Client: Which surface of the target does the binder cover?

Consultant: A helical face of an HD domain-containing protein from Actinomycetes, with aliphatic side chains flanked by histidines and other polar residues. All structures and outcomes here are computed, with no experimental check.

Client: The target sequence is: MSLISWAYDLSEAKLRDALPRRWAHVQGVARQARTLAPVAGSDAELLEAAAILHDIGYAPDLVDTGFHPIDGATYLAKVNAPERLVHLVAHHSYAVYEAELRG

The starting minibinder is: MKKKKKISKEDLEFLKEIFERFKEKGRDPKDYLEFLRELKEFASEFEEEIAEFFIDLMGLAHLFALLSDDEKKFEKFVDRFKKNVEEFVEKQ

The predicted pose of the binder on its target:
């Protein structure tokens, strides 16, 4: 199973029924990532996988700290996702988080 | 207050200016944060579907900035991103 197929299946399993608007959101981001594949080059697969998985930490059975980037990344690490993917999911909200701190 | 349902030509010109600054400075965390804040504020003027489009793009831009070590690759990403927005506007 490819990284992308695995990522879509996992994201769907965790988000589709519990959080349908969130599932729609990550599919939108993944679609945009796909259109950017020529620019992303060898990173295209990783970018699209990160896009579809970035909000997985909102899934009810993954919530731990209540901070979805960490909760998502923690789960992905537990199921042995590639380290670069775990990193991208853990830090995808950095800019938004820092914006709130700087107020 | 009534949310906008379409992106005007004036809106598109404003977005282009943001994207040019983003292309120059968007890989720096502090500057990136400022551009995402500006884009989020801009998106708040629009109805939910349009606002979500820009929020989706903000998320993708952030992920790509985290991924890319290559300034020229980042610049090409932003250029393609601008083109996608232009096409979205043309199709509305």
């Amino acid at each position: 199973m490819s990284l992308i197929s695995w990522a879509y299946d996992l994201s769907e399993a965790k988000l589709r029924d519990a959080l349908p608007r969130r599932w729609a959101h990550v599919q939108g981001v993944a679609r945009q990532a796909r259109t950017l594949a020529p620019v992303a080059g060898s990173d295209a697969e990783l970018l699209e996988a990160a896009a579809i998985l970035h909000d997985i930490g909102y899934a009810p059975d993954l919530v731990d700290t209540g901070f979805h980037p960490i909760d998502g990344a923690t789960y992905l690490a537990k199921v042995n996702a590639p380290e670069r993917l775990v990193h991208l999911v853990a830090h995808h909200s950095y800019a938004v988080y820092e914006a709130e701190l700087r107020g | 207050m009534k949310k906008k349902k379409k992106i005007s030509k004036e809106d598109l010109e404003f977005l282009k200016e943001i994207f040019e600054r983003f292309k120059e400075k968007g890989r720096d965390p502090k500057d990136y944060l400022e551009f995402l804040r500006e884009l989020k504020e801009f998106a708040s003027e629009f109805e939910e579907e349009i606002a979500e489009f820009f929020i989706d793009l903000m998320g993708l831009a952030h992920l790509f900035a985290l991924l890319s070590d290559d300034e020229k690759k980042f610049e090409k990403f932003v250029d393609r991103f601008k083109k996608n927005v232009e096409e979205f506007v043309e199709k509305q």

The first candidate carries p.Leu33Ile, p.Lys73Ile, p.Phe77Leu and p.Arg80Glu. What do those binder positions touch?

Consultant: On the target, Leu33 meets Ala95, Glu98 and Ala99, Lys73 pairs with Asp43, Phe77 touches Leu36, and Arg80 hydrogen-bonds to the Thr35 backbone. The predicted loss is large. No reliable pose emerges, so the cause is unclear.

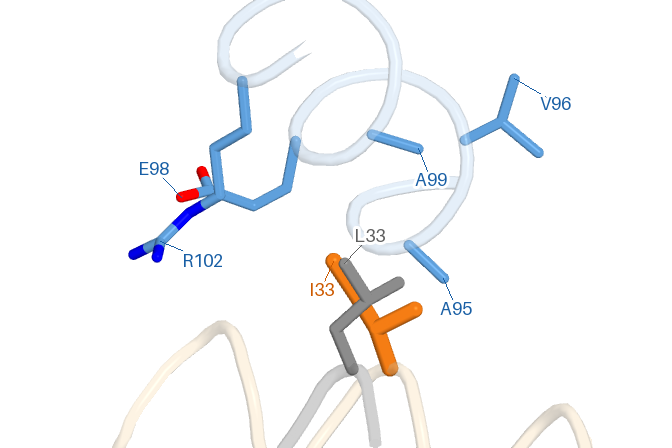
Binder p.Leu33Ile near target Ala95, Glu98 and Ala99, with the old side chain gray, the new orange and the target blue. Each close-up shows one of several predicted models, with close polar atoms joined by dashes; the text counts only contacts that most of the models share.

Client: What about p.Leu33Phe, p.Leu66Ile, p.Leu67Gln and p.Phe81Val?

Consultant: Leu66 and Leu67 share target Leu88, and Phe81 grazes target Leu36. The calculation strongly disfavors the set and cannot place the binder confidently. Polar Gln67 may suit that greasy patch poorly.

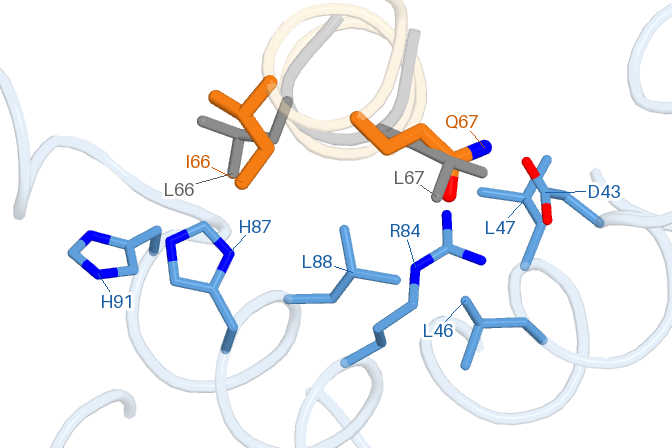
Binder p.Leu67Gln and p.Leu66Ile beside target Leu47, Leu88 and His91.

Client: And p.Lys76Glu, p.Phe77Leu and p.Glu90Lys?

Consultant: Lys76 rests on target Val39 and Phe77 on target Leu36, while Glu90 has no steady partner. This scores below the starting design. The same contacts persist, so they don't explain the drop.

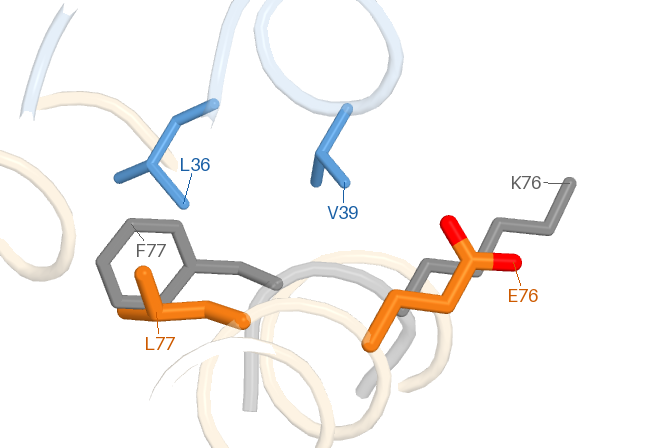
Binder p.Phe77Leu and p.Lys76Glu with target Leu36 and Val39.

Client: How about p.Glu48Asp, p.His62Pro, p.Leu67Lys and p.Phe81Leu?

Consultant: Glu48 forms a salt bridge with target Arg21, and His62 bonds to the backbone of target His91 and His92. The predicted effect is strongly negative, with no dependable pose. Proline may disrupt the helix, and Lys67 puts charge where leucine packed.

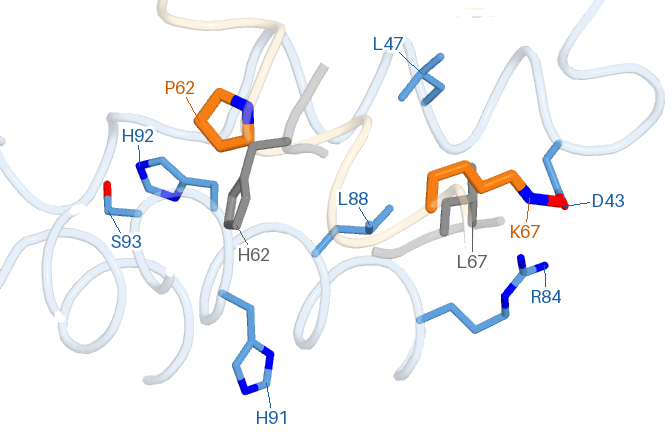
Binder p.Leu67Lys and p.His62Pro near target Leu47, Leu88 and His92.

Client: Suppose we take p.Leu60Glu, p.His62Gln and p.Lys73Met.

Consultant: Leu60 nestles among target Val29, Gln32, Ala33, Leu36 and Leu47. The combination is predicted to be very harmful, and its placement is uncertain. Burying a carboxylate in that largely nonpolar pocket is a plausible cause.

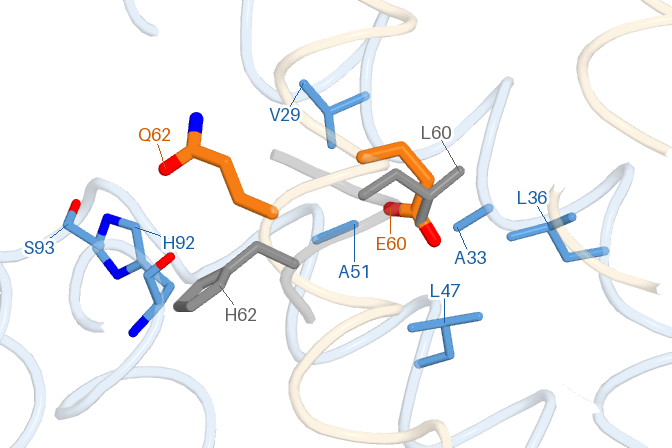
Binder p.Leu60Glu and p.His62Gln with target Val29, Leu47 and His92.

Client: What of p.Arg37Tyr, p.Phe53Tyr and p.Asp56Gln?

Consultant: Arg37 lies near the target's like-charged Arg102, Phe53 brushes target Gln32, and Asp56 bonds to target His25. There is a predicted gain, and all three carry forward into the current lead. Tyr53 makes a backbone hydrogen bond with Gln32, Gln56 bonds to it too, and binder Glu52 takes over His25. Tyr37 has no steady contact but may relieve repulsion. The credit cannot be divided.

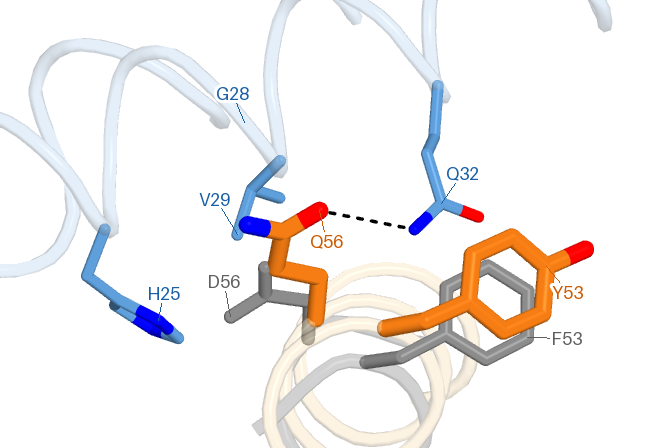
Binder p.Asp56Gln and p.Phe53Tyr beside target His25 and Gln32.

Client: What happens with p.Leu60Glu, p.Arg80Asn and p.Phe81Tyr?

Consultant: Leu60 still fills its pocket, and Arg80 and Phe81 touch target Leu36. This scores far below the current lead. Glu60 again accompanies an unresolved pose, strengthening the suspicion that charge is unwelcome there.

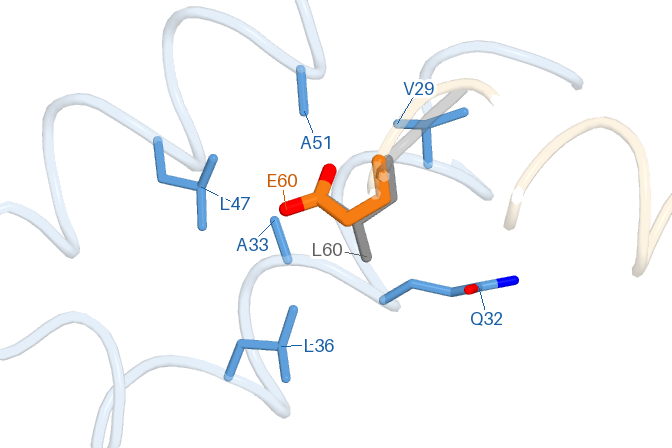
Binder p.Leu60Glu among target Val29, Ala33, Leu36 and Leu47.

Client: And p.Leu66Asn, p.Lys73Leu and p.Arg80His?

Consultant: Leu66 lies against target Leu88 and His91, Lys73 holds target Ala40 and Asp43, and Arg80 bonds to target Thr35. The calculation disfavors this candidate. His80 keeps that bond and Asn66 gains one to the His91 backbone, but the salt bridge goes and binder Phe77 leaves target Val39 and Ala40. Lost packing may outweigh the new bond.

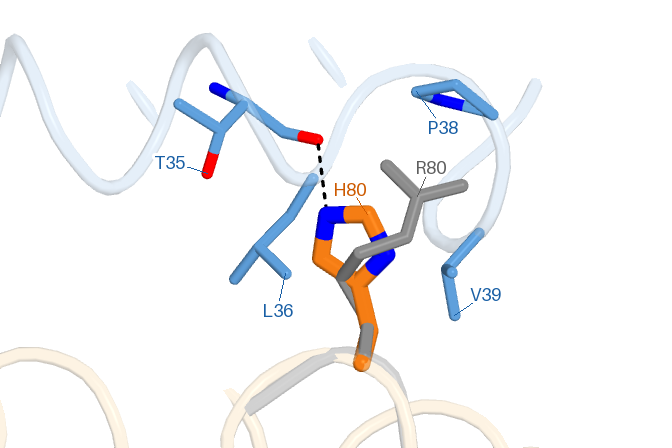
Binder p.Arg80His beside target Thr35, Leu36 and Val39.

Client: Consider p.Leu33Val, p.Gln56Leu, p.Phe64Gln and p.Asn84Tyr.

Consultant: On the target, Leu33 covers Ala95 and Val96, Gln56 bonds to Gln32, Phe64 skims Leu47, and Asn84 bonds to Thr35. A large predicted loss follows. The binder sits differently, with Leu56 on target Ala51 and Tyr84 on target Pro38 and Val39, perhaps because both hydrogen bonds are gone.

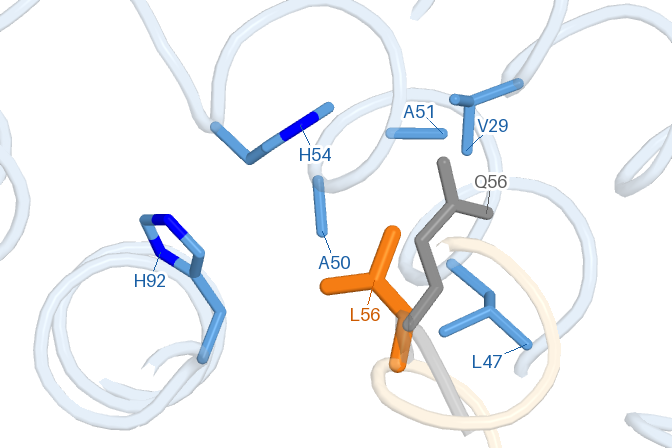
Binder p.Gln56Leu near target Val29, Ala51 and His54, with the old binder laid onto the new pose.

Client: How do p.Gln56Glu, p.Leu57His and p.Arg80Val fare?

Consultant: Gln56 and Leu57 both contact target Gln32, and Arg80 holds target Thr35. The set is heavily disfavored by the calculation. His57 bonds to Gln32, but Glu56 and binder Tyr53 lose it, and Val80 only touches target Leu36. An acid may fit position 56 less well than an amide.

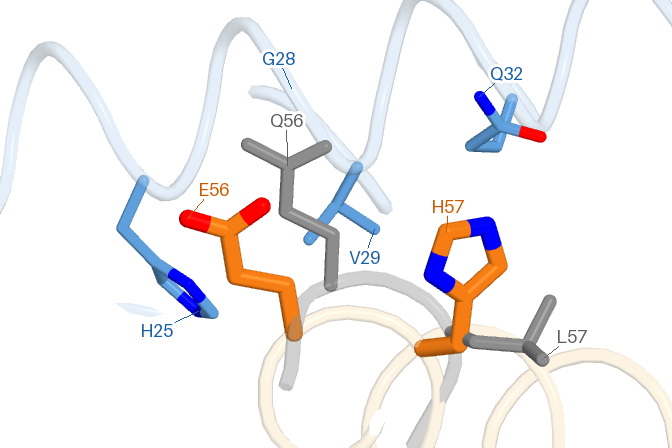
Binder p.Gln56Glu and p.Leu57His with target His25, Val29 and Gln32.

Client: What about p.Leu36Gln, p.Glu52Ile and p.Gln56Met?

Consultant: Binder Leu36 grazes target Val96, while Glu52 and Gln56 bond to target His25 and Gln32. The predicted effect is sharply negative. Met56 still covers target Gly28 and Val29, but both bonds vanish, suggesting that packing alone is insufficient here.

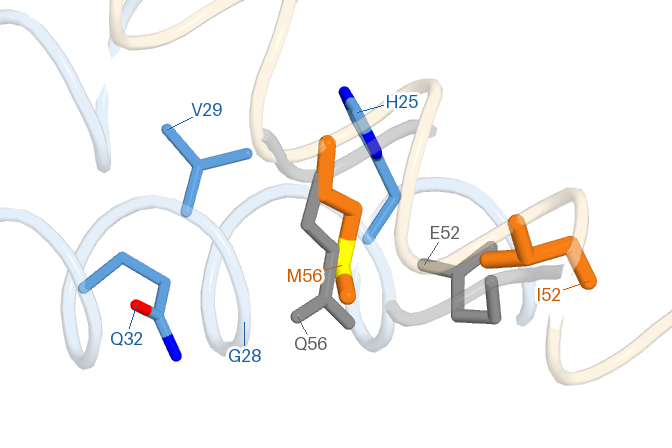
Binder p.Gln56Met and p.Glu52Ile beside target His25, Gly28 and Gln32.

Client: Take p.Leu33Ile, p.Leu36Gln, p.Leu63Met and p.Phe77Glu.

Consultant: Leu63 sits on target Ala50 and Ala51, and Phe77 spans target Leu36, Val39 and Ala40. The candidate scores well below the current lead. Met63 adds target His54, but Ile33 loses contact and Glu77 keeps only Val39. Trading a ring for an acid on that nonpolar patch is probably costly.

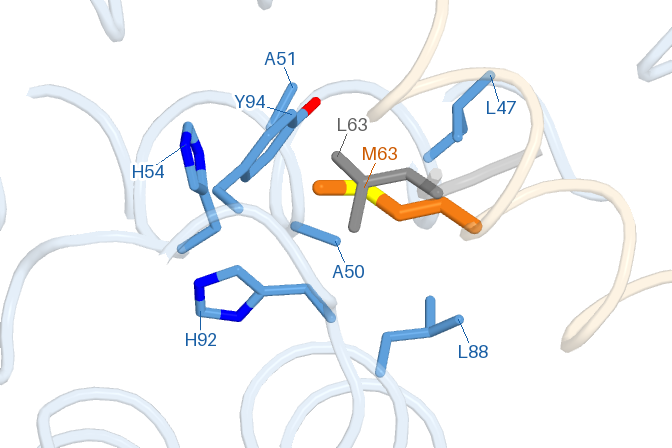
Binder p.Leu63Met near target Ala50, Ala51 and His54.

Client: And p.Phe64Ile, p.Leu67Arg and p.Phe81Tyr?

Consultant: Leu67 bridges target Leu47 and Leu88, and both phenylalanines reach target Leu36. These are predicted to be very harmful. The pose shifts, Arg67 turns to target His87, Ile64 takes over the two leucines, and the bonds to target Gln32 break. Position 67 seems to need a nonpolar residue.

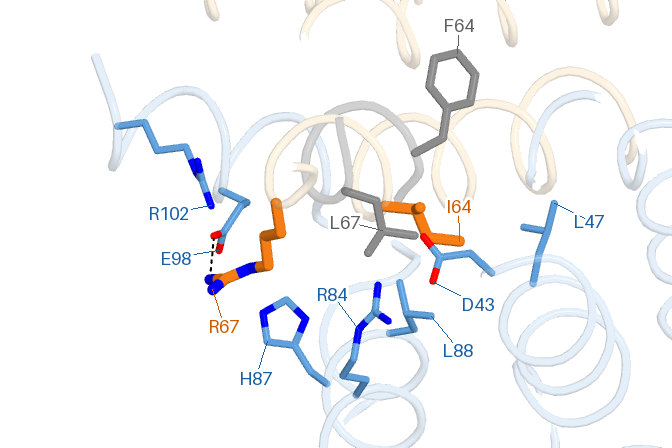
Binder p.Leu67Arg and p.Phe64Ile near target Leu47, His87 and Leu88, with the old binder overlaid on the new pose.

Client: What do p.Tyr32Leu, p.Lys76Met and p.Arg80Tyr do?

Consultant: Binder Tyr32 lies on target Ala95, Lys76 brushes target Val39, and Arg80 holds target Thr35. The result is a predicted loss. Tyr80 covers target Leu36, Pro38 and Val39, but Leu32 has no steady partner and binder Phe77 loses Val39 and Ala40, possibly crowded by the new ring.

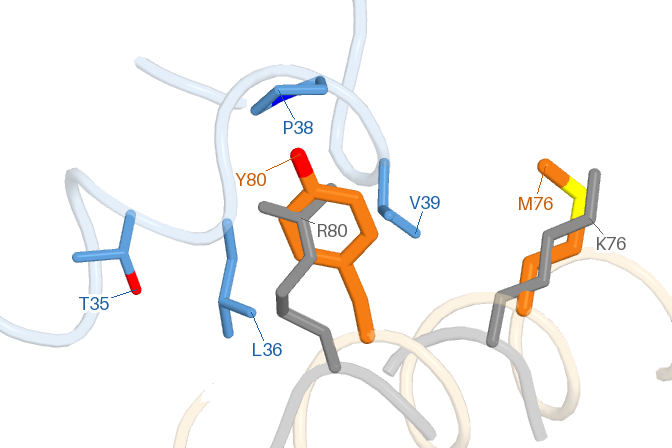
Binder p.Arg80Tyr and p.Lys76Met with target Leu36, Pro38 and Val39.

Client: How about p.Leu33Ile, p.Leu60Ile and p.Lys73Arg?

Consultant: Leu33 touches target Ala95 and Val96, Leu60 occupies its pocket, and Lys73 pairs with target Asp43. The set is predicted to be harmless but no better, so the current lead stays. Ile33 retains Ala95, Ile60 most of the pocket and Arg73 the salt bridge, probably because each preserves the original chemistry.

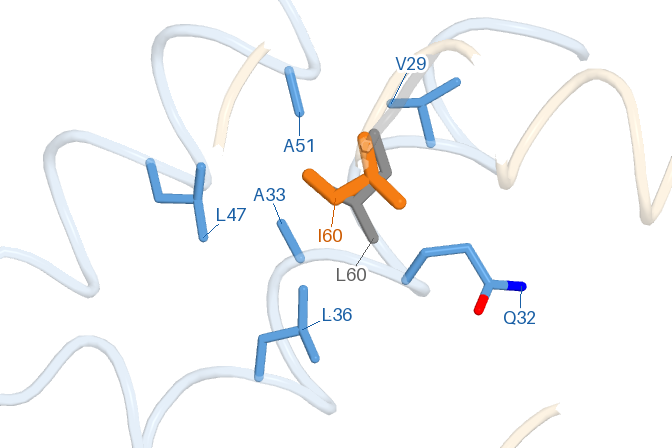
Binder p.Leu60Ile among target Val29, Gln32, Ala33 and Leu47.

Client: Then p.Leu36Lys, p.Leu63Met, p.Arg80Leu and p.Phe81Ser?

Consultant: On the target, the binder's Leu36 skims Val96, Leu63 covers Ala50 and Ala51, Arg80 bonds to Thr35, and Phe81 touches Leu36. The calculation favors this candidate, and all four substitutions enter the current lead. Met63 reaches target Leu47 and Leu88, and Leu80 covers target Leu36, Pro38 and Val39, while Lys36 and Ser81 touch little. Broader nonpolar packing may outweigh losing Arg80's bond and binder Lys73's salt bridge. Met63 also appeared in a disfavored set, though, and no substitution is isolated.

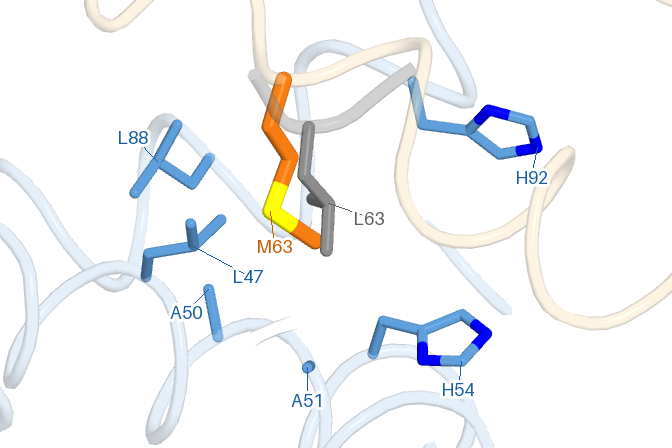
Binder p.Leu63Met with target Leu47, Ala50 and Leu88.

Client: And p.Glu52Asp, p.His62Arg and p.Ser68Asn?

Consultant: Glu52 bonds to target His25, His62 bonds to the target's Leu88 backbone and lies on His92, and Ser68 has no steady partner. The predicted loss is large. Asp52 keeps its bond, but Arg62 moves to target Tyr94, and binder Met63 loses Leu47 and Leu88. The longer arginine may unsettle the central packing.

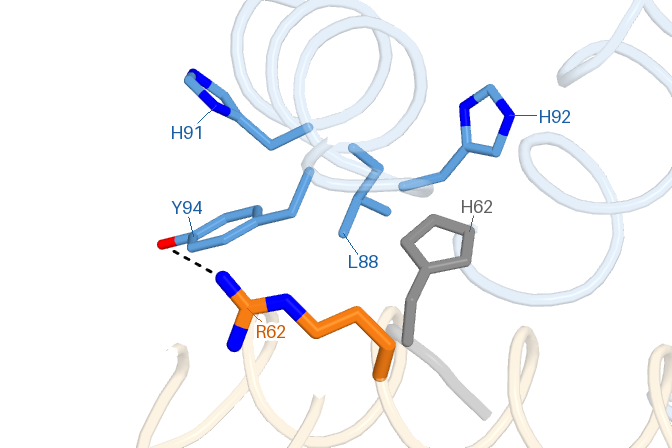
Binder p.His62Arg near target Leu88, His92 and Tyr94.

Client: Which design is best overall?

Consultant: The one combining p.Arg37Tyr, p.Phe53Tyr and p.Asp56Gln with p.Leu36Lys, p.Leu63Met, p.Arg80Leu and p.Phe81Ser. It scores far above the start, with a confidently predicted interface: MKKKKKISKEDLEFLKEIFERFKEKGRDPKDYLEFKYELKEFASEFEEEIAEYFIQLMGLAHMFALLSDDEKKFEKFVDLSKKNVEEFVEKQ

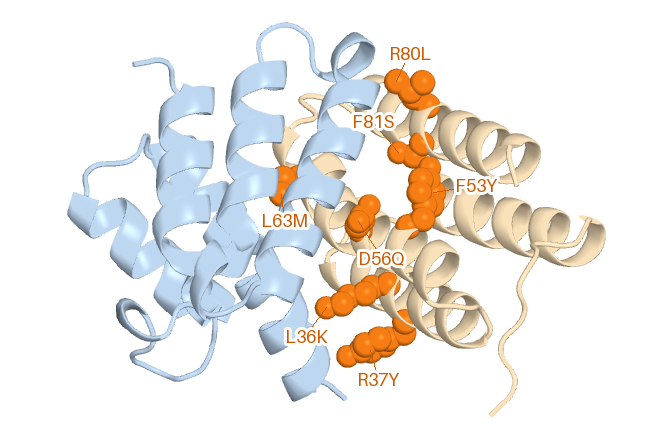
The final complex, target pale blue and binder pale orange, with side chains that differ from the start as orange spheres.

Client: So what does this target want from a binder?

Consultant: The predictions favor a nonpolar core: leucine or isoleucine at binder position 60, with Met63, Leu66 and Leu67 around target Leu47 and Leu88. Binder Phe77 and Leu80 cover the patch at target Leu36 and Val39.

At the rim they favor polar partners: binder Glu48 for target Arg21, Glu52 for His25, Tyr53 and Gln56 for Gln32, His62 for the Leu88 backbone, and Asn84 for Thr35.

They argue against acids at 60 or 77, polar or charged residues at 67, and replacing Gln56 or His62. Since substitutions always came in groups, each of these preferences remains an inference.